Researcher: The target is a Methylobacterium protein containing a cyclic-phosphate processing receiver domain.

Target sequence: MSYRLFLDDERDPPSEGDWDVVRSLEAAQAVVLLRGMPAFVSFDHDLGADDDGKPLATGADFAHWLGGFVLDNGLSLNGFTWSVHSQNPIGAANIDGYLRNLVEWLDRGAR

Starting minibinder: SEEERRARARKMAAFVVRQASRSPDFREDLLALVEALIEALRKNPERFSAIIKLGESLASAIKEGSESEEELLERFAKFLEGILEANLEAEAQ

Predicted complex (target, then binder):
């Protein structure tokens, strides 16, 4: 069954619909590995810091991981969509730009 | 086919293992991913009890520090292959 993934270290998704909520890069990766590619991901960029104040991995790291996973394994992004709900405009542009380029690359290769 | 699903699971696991092996904080990052996988599996503990035990044993080995990176990566690959095979079987049904 298809599912929607919401990646955010603090906030909950805005709708009452079914979401898998993940609070870290590793949790997002785990859900994908266990359940397969989601139909939709809503990305935050900034996912917090560890106890020493060192920034943790970001939503961009997850987007890049997904892209590598899809490309290395010859998977399809048919039906996959996303949004970026980050208030970090540079991070949001990086995520959105990467995913748009990935989809375009795969569409041209498939055609 | 079952053989195609196993081959795909191995290929997917190999990608994830390569990413883990490149981490500058290998043991810390591997442990974080293993624990995240265990937590996800525990949402269906009856289905995944054997895989969960493998993951818990691996997490303990990482914390103890008694096994080499190569040994840990081999155990991680088998743990992932089990998870990915279960996922690909569910897709086929």
């Amino acid at each position: 069954m298809s599912y929607r993934l919401f990646l955010d270290d603090e906030r909950d998704p805005p709708s009452e619909g079914d979401w898998d909520v993940v609070r870290s890069l590793e949790a997002a990766q785990a859900v994908v590995l266990l359940r397969g590619m989601p139909a939709f991901v809503s990305f935050d960029h900034d996912l917090g810091a560890d106890d020493d104040g060192k920034p943790l991995a970001t939503g961009a790291d997850f987007a890049h991981w997904l892209g590598g996973f899809v490309l290395d394994n010859g998977l399809s992004l048919n039906g996959f969509t996303w949004s970026v709900h980050s208030q970090n405009p540079i991070g949001a542009a990086n995520i959105d730009g990467y995913l748009r380029n990935l989809v375009e690359w795969l569409d041209r290769g498939a055609r | 086919s079952e053989e195609e699903r196993r081959a795909r699971a191995r290929k997917m696991a190999a990608f994830v293992v390569r990413q883990a092996s490149r981490s500058p904080d290998f043991r810390e990052d591997l442990l974080a991913l293993v624990e995240a996988l265990i937590e996800a599996l525990r949402k269906n503990p009856e289905r995944f009890s054997a895989i969960i035990k493998l993951g818990e044993s691996l997490a303990s080995a990482i914390k103890e520090g008694s096994e080499s990176e190569e040994e840990l990566l081999e155990r991680f690959a088998k743990f992932l292959e089990g998870i990915l095979e279960a996922n690909l079987e569910a897709e086929a049904q």

Where does the binder sit?

Modeller: Across two target helices, one bearing E26, A30, L33 and L34, the other W65, G68, F69, D72 and N73. Every structure and binding outcome here is a prediction, with no measured affinity behind it.

Researcher: Each mutant is compared with the baseline, the best design so far. Take F15D, Q19N and L41F. Binder F15 lies against target W65, G68, F69 and D72, Q19 grazes W65, and L41 meets target L34. Is this affinity-enhancing, affinity-reducing or affinity-neutral?

Modeller: Strongly affinity-reducing, by prediction. No reliable binding pose emerges. Replacing an aromatic ring with a negative charge beside target D72 is a plausible cause, though the substitutions aren't separated.

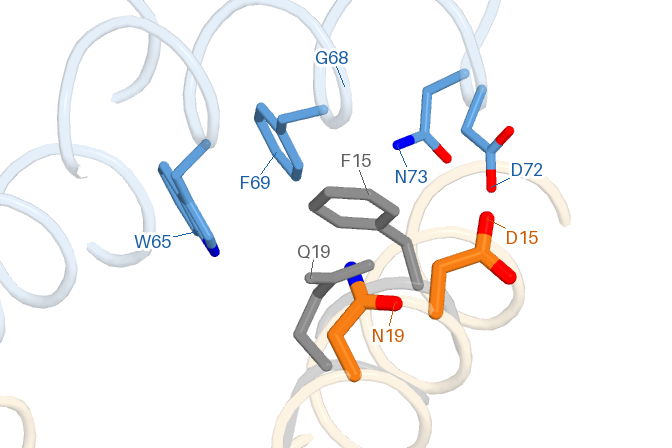
F15D and Q19N overlaid on the earlier pose near target W65, F69 and D72, with old side chains gray, new ones orange and target residues blue. Throughout, dashed lines are the polar contacts of just the one model drawn; the description keeps to bonds found in a majority of the models.

Researcher: Binder V16 touches target L33, binder L33 touches target E26, and L41 touches target L34. True or false: V16A, L33F and L41A together strengthen binding.

Modeller: False; predicted binding gets much weaker. The new F33 reaches target E26, Q29 and L33, but neither alanine holds a contact, and binder L37 loses target L33. Thinner hydrophobic cover may be responsible, or the bulky ring may fit poorly.

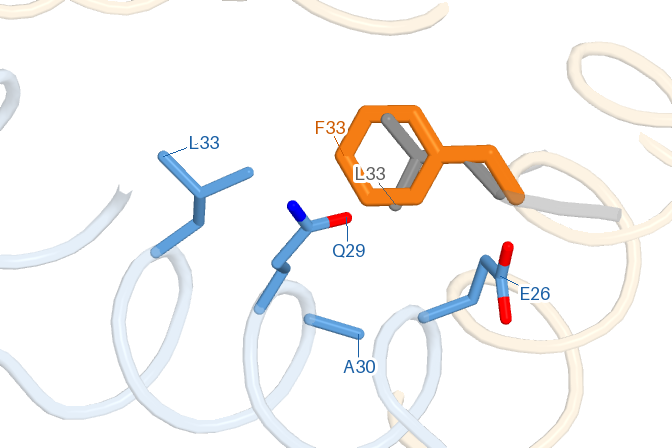
Binder L33F with target E26, Q29, A30 and L33.

Researcher: Binder R8 only brushes target N73, as A40 does target L34. Is the effect of R8Q with A40E positive, negative or null?

Modeller: Positive in the prediction, so this becomes the baseline. Q8 still only brushes N73, while E40 reaches target V31. Binder L33 gains target Q29, A30 and L33, although binder D25 loses its salt bridge to target K54. Glutamate's longer stem may extend the packing, but either substitution could contribute.

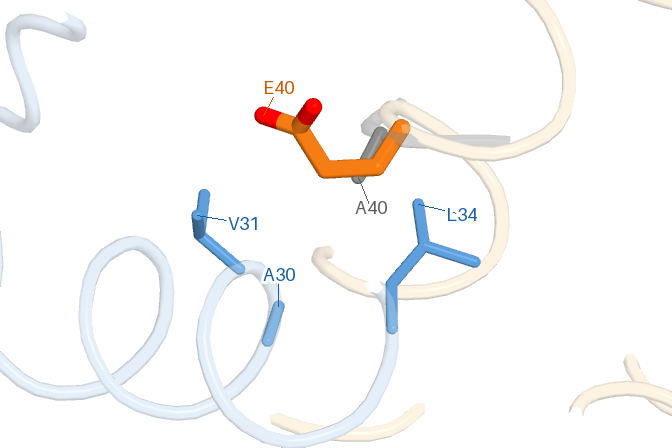
A40E with target A30, V31 and L34.

Researcher: Any binding benefit from F15V with L41W? Binder F15 covers the target's W65 and F69 patch, and L41 now just skims target L34.

Modeller: None. The pair is a large predicted liability, with no dependable pose. Valine probably covers too little of the aromatic patch, and tryptophan may crowd position 41.

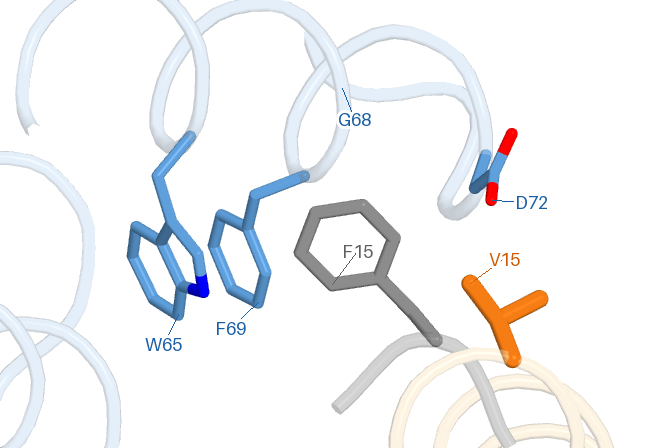
F15V overlaid on the earlier pose, with target W65, G68, F69 and D72.

Researcher: How would you categorise Q8E, L37D and F48M? Binder Q8 is at the edge of target N73, L37 rests on target A30 and L33, and F48 on target L34.

Modeller: As sharply affinity-reducing in the model, which cannot place the binder with confidence. I suspect L37D most, since burying a carboxylate against nonpolar side chains is costly, but it isn't isolated.

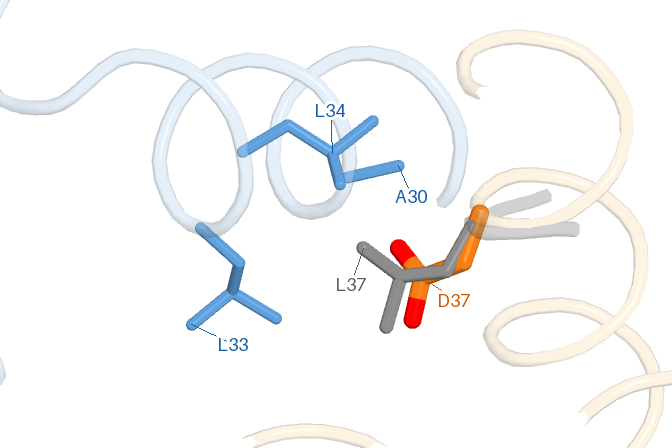
L37D with target A30, L33 and L34.

Researcher: Binder R18 forms a salt bridge with target D72, and A36 sits against target E26. True or false: R18Y with A36G strengthens binding.

Modeller: False; computed binding is far weaker, and the pose becomes uncertain. Tyrosine cannot pair charges with D72, while glycine removes a methyl group and tends to loosen helices. Either could matter.

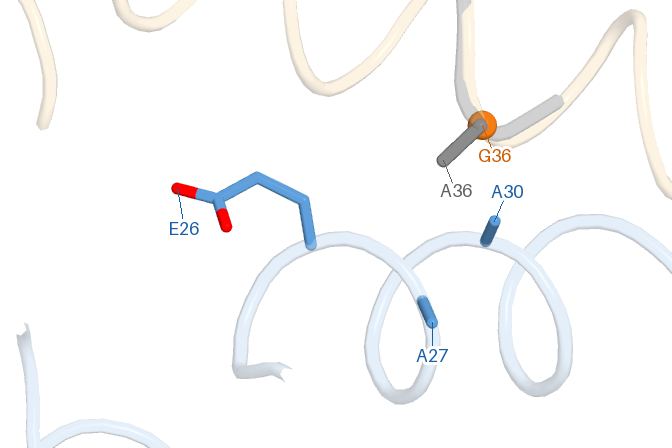
A36G overlaid on the earlier pose, with target E26, A27 and A30.

Researcher: What about F15W alone, replacing the binder's ring against target W65, G68, F69 and D72? Positive, negative or null?

Modeller: Positive, by prediction, and it joins the baseline. W15 keeps those contacts, adds target N73 and hydrogen-bonds to D72. Binder K11 and M12 settle against N73, and Q8 hydrogen-bonds to its backbone. Binder R18 loses its salt bridge, and binder L33 loses target Q29 and A30. Tryptophan seems to suit this spot by combining a broad face, which can lie close over glycine, with an NH donor for the aspartate.

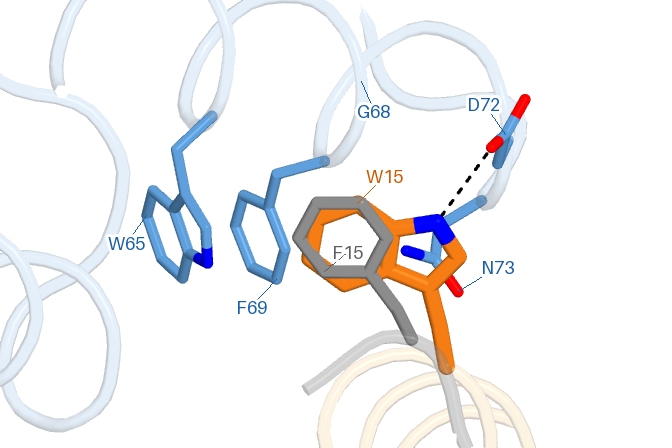
F15W with target W65, G68, F69, D72 and N73.

Researcher: Any benefit from A32K, L41A and N87Q? Binder A32 touches target E26. L41 and N87 both meet target L34, and N87 hydrogen-bonds to the backbone of target L33.

Modeller: Yes, a predicted benefit, and all three carry forward. K32 lies against E26, and Q87 spreads over target L34, R35 and G36 without that hydrogen bond. A41 hardly reaches L34, but binder L37 picks it up. Binder I83 gains target L33 as V16 loses it. Glutamine's reach or lysine's charge may help, though no salt bridge appears.

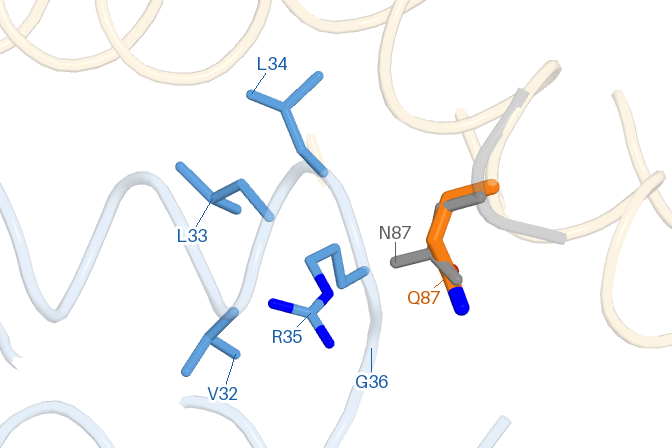
N87Q with target V32, L33, L34, R35 and G36.

Researcher: Categorise F48I, which replaces a binder ring resting on target L34.

Modeller: Affinity-neutral, as predicted, so the baseline stands. I48 makes only glancing contact with L34. Binder L37, I83 and Q87 probably cover that leucine well enough.

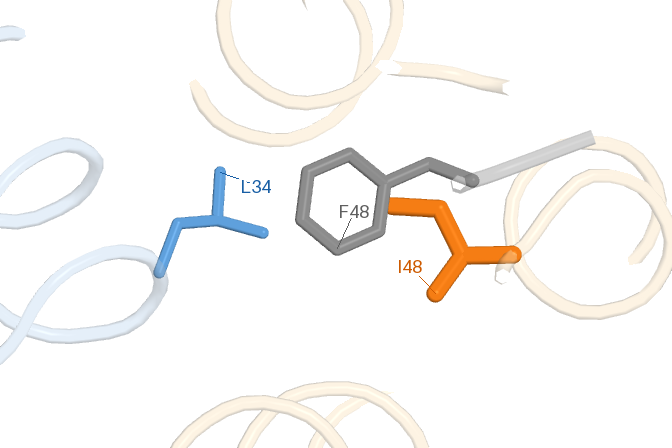
F48I with target L34.

Researcher: Binder M12 contacts target F69 and N73, and binder L33 contacts target E26. True or false: M12F with L33A strengthens binding.

Modeller: False; modelled binding gets much weaker. F12 touches target L33, W65 and F69 but leaves N73, and A33 has no lasting contact. Binder I83 and L84 both lose target L33. The ring may disturb the fit, or alanine may remove support for the neighbouring helices.

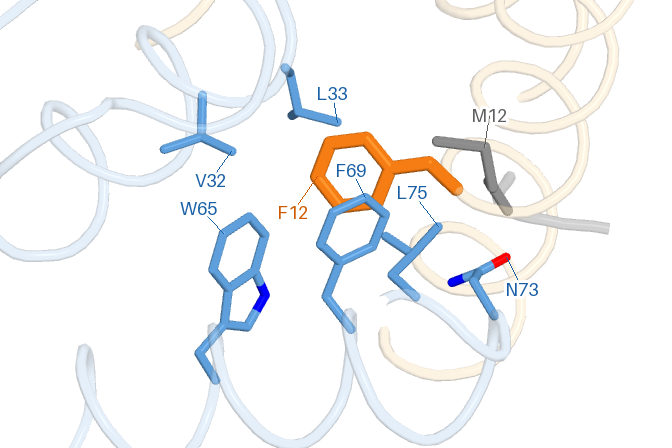
M12F with target L33, W65, F69 and N73.

Researcher: Binder A36 offers just a methyl group to target E26. Is the effect of A36Y positive, negative or null?

Modeller: Null in the prediction, and it isn't kept. Y36 touches target E26 and A27, binder V16 regains target L33, and binder L33 regains target A30. There is apparently room for a ring, but the contacts don't explain why it brings no gain.

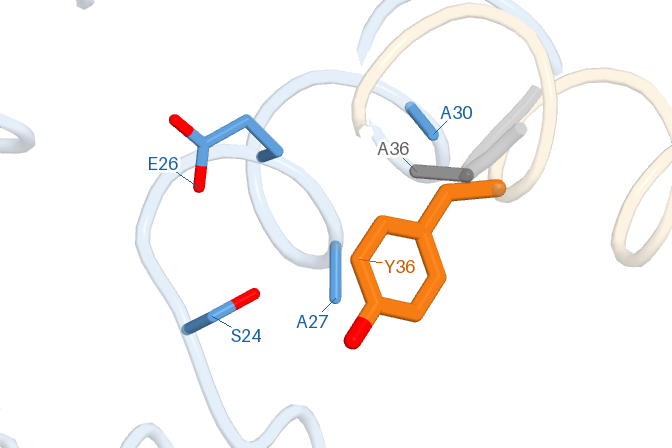
A36Y with target S24, E26, A27 and A30.

Researcher: Any benefit from E2K, F48H and E91A? Binder E2 has no regular target partner, F48 meets target L34, and E91 grazes target G36.

Modeller: No predicted benefit, no harm, and no change of baseline. K2 and A91 make no consistent contact, and H48 only skims L34. Small gains elsewhere, including binder M12 against target L75, accompany binder I83 losing target L33. These positions look peripheral.

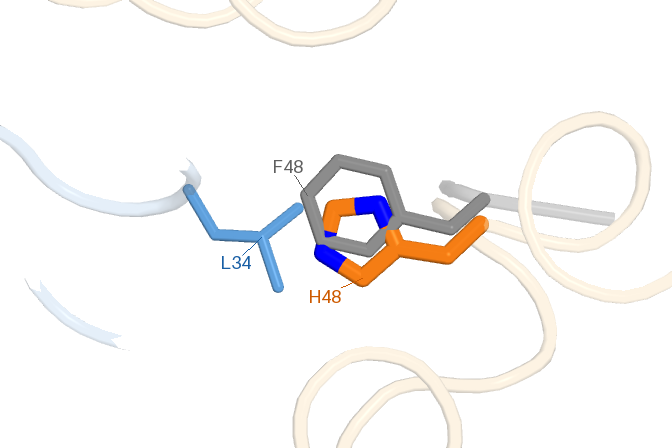
F48H with target L34.

Researcher: Binder K32 lies against target E26. Which category does K32R fall into?

Modeller: Affinity-neutral in the model, so lysine stays. R32 touches the same glutamate, and the two long, positive side chains appear interchangeable here.

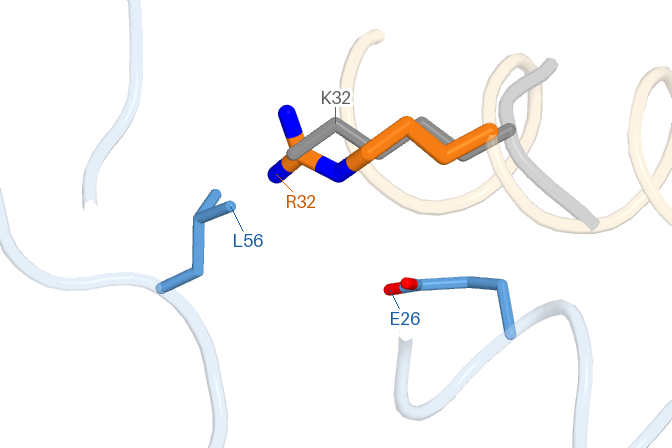
K32R with target E26 and L56.

Researcher: Binder W15 spans the aromatic patch and hydrogen-bonds to target D72, while E40 touches target V31 and L34. True or false: reverting them with W15F and E40A strengthens binding.

Modeller: False; predicted binding gets weaker. F15 lacks the hydrogen bond and the contact with target N73, and A40 only brushes its target neighbours. Binder R18 recovers its salt bridge to D72, apparently without compensating. This agrees with the earlier gain from tryptophan, but leaves E40's share unresolved.

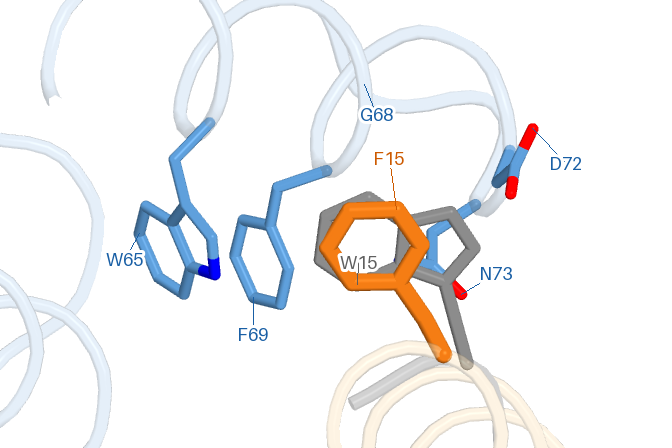
W15F with target W65, G68, F69, D72 and N73.

Researcher: Binder A41 scarcely reaches target L34. Is the effect of A41L positive, negative or null?

Modeller: Null, by prediction, so alanine remains. L41 regains L34, but binder L37 loses it and binder I83 loses target L33, which looks like an even trade. The earlier gain involving L41A therefore probably came from A32K, N87Q or both.

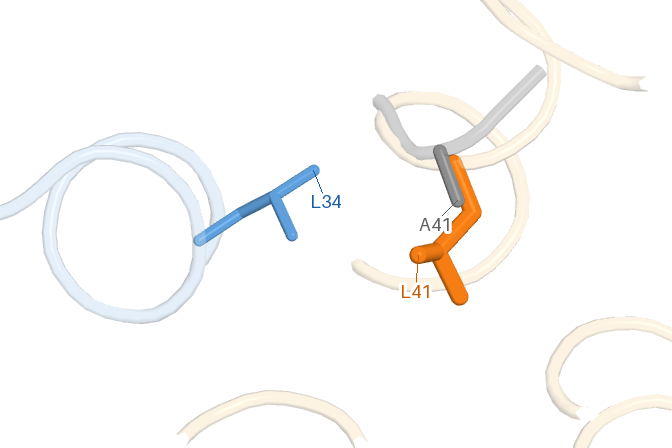
A41L with target L34.

Researcher: Any benefit from W15L with Q19I? Binder W15 contacts target W65, G68, F69, D72 and N73, while Q19 grazes W65.

Modeller: None. It's a large liability in the prediction. I19 rests against W65, but L15 retains only G68 and D72, without the hydrogen bond, and binder K11 loses N73. A hydrophobic neighbour seems unable to replace the ring.

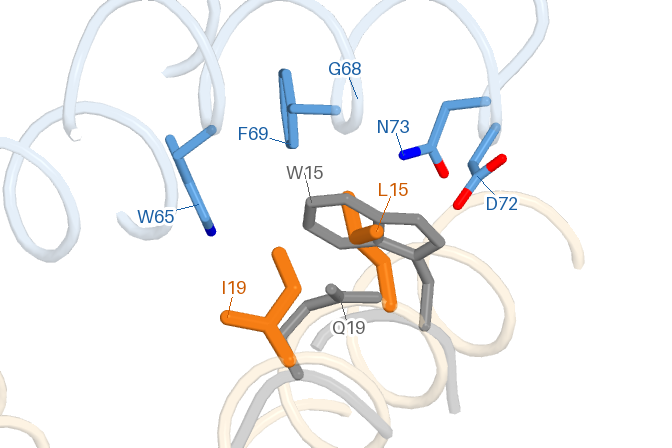
W15L and Q19I with target W65, G68, F69, D72 and N73.

Researcher: Categorise W15L with Q19L, replacing the same binder tryptophan on that patch and the glutamine beside target W65.

Modeller: Strongly affinity-reducing, as computed. L15 hardly meets target D72, L19 hardly meets W65, and binder Q8 and K11 both let go of target N73. The shared W15L is the likely cause, though losing glutamine may also cost something.

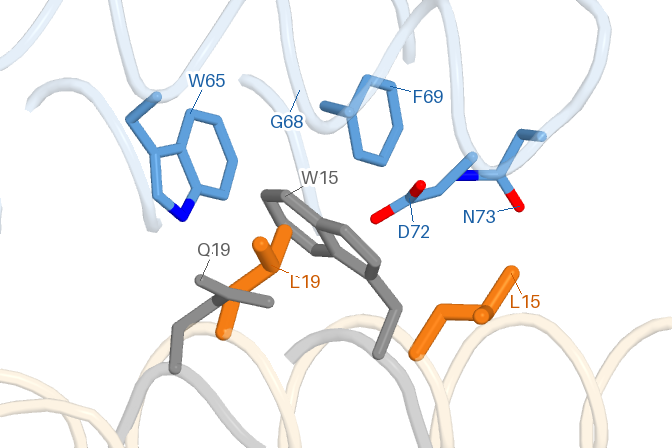
W15L and Q19L with target W65, G68, F69, D72 and N73.

Researcher: True or false: W15V alone, replacing the binder's ring across target W65, F69 and D72, strengthens binding.

Modeller: False; predicted binding gets weaker, though less so than with the leucine pairs. V15 touches only D72. Binder V16 reaches target F69 and Q19 hydrogen-bonds to W65, which may soften the loss. With nothing else changed, this supports the value of tryptophan itself.

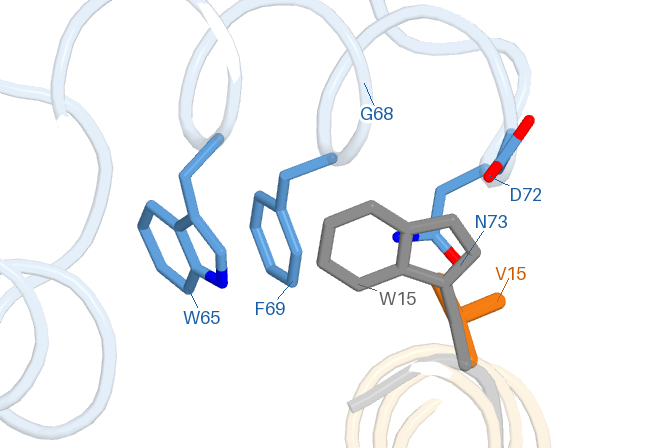
W15V with target W65, G68, F69, D72 and N73.

Researcher: Which design is best overall?

Modeller: The baseline carrying R8Q, F15W, A32K, A40E, L41A and N87Q. It is predicted to bind far better than the start, with a confidently modelled interface.

Final sequence: SEEERRAQARKMAAWVVRQASRSPDFREDLLKLVEALIEEARKNPERFSAIIKLGESLASAIKEGSESEEELLERFAKFLEGILEAQLEAEAQ

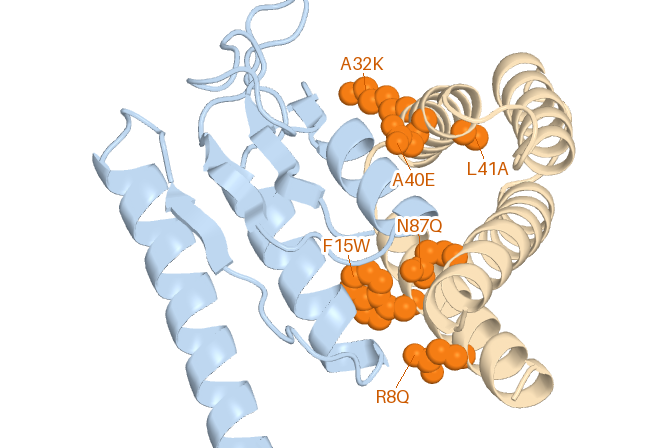
The whole final complex, with the target pale blue, the binder pale orange and side chains that differ from the start as orange spheres.

Researcher: What does this target want from a binder?

Modeller: The predictions most clearly favour tryptophan at binder position 15, covering target W65, G68 and F69 and hydrogen-bonding to D72, with binder Q8, K11 and M12 gathered around target N73. They also favour hydrophobic cover for target L33 and L34, supplied by binder L37, I83 and L84. Long polar side chains appear to suit the rim: lysine or arginine at 32 beside target E26, and binder E40 and Q87 flanking target L34, although their individual contributions are unresolved.

Binder position 41 accepts alanine or leucine, 48 tolerates smaller residues, and 36 has room for tyrosine, all without predicted gain. The predictions argue against small or aliphatic residues at 15. More tentatively, because these came in combinations, they disfavour aspartate at 15 or 37, glycine at 36, aromatic rings at 12 or 41, tyrosine at 18, and alanine or phenylalanine in place of binder L33.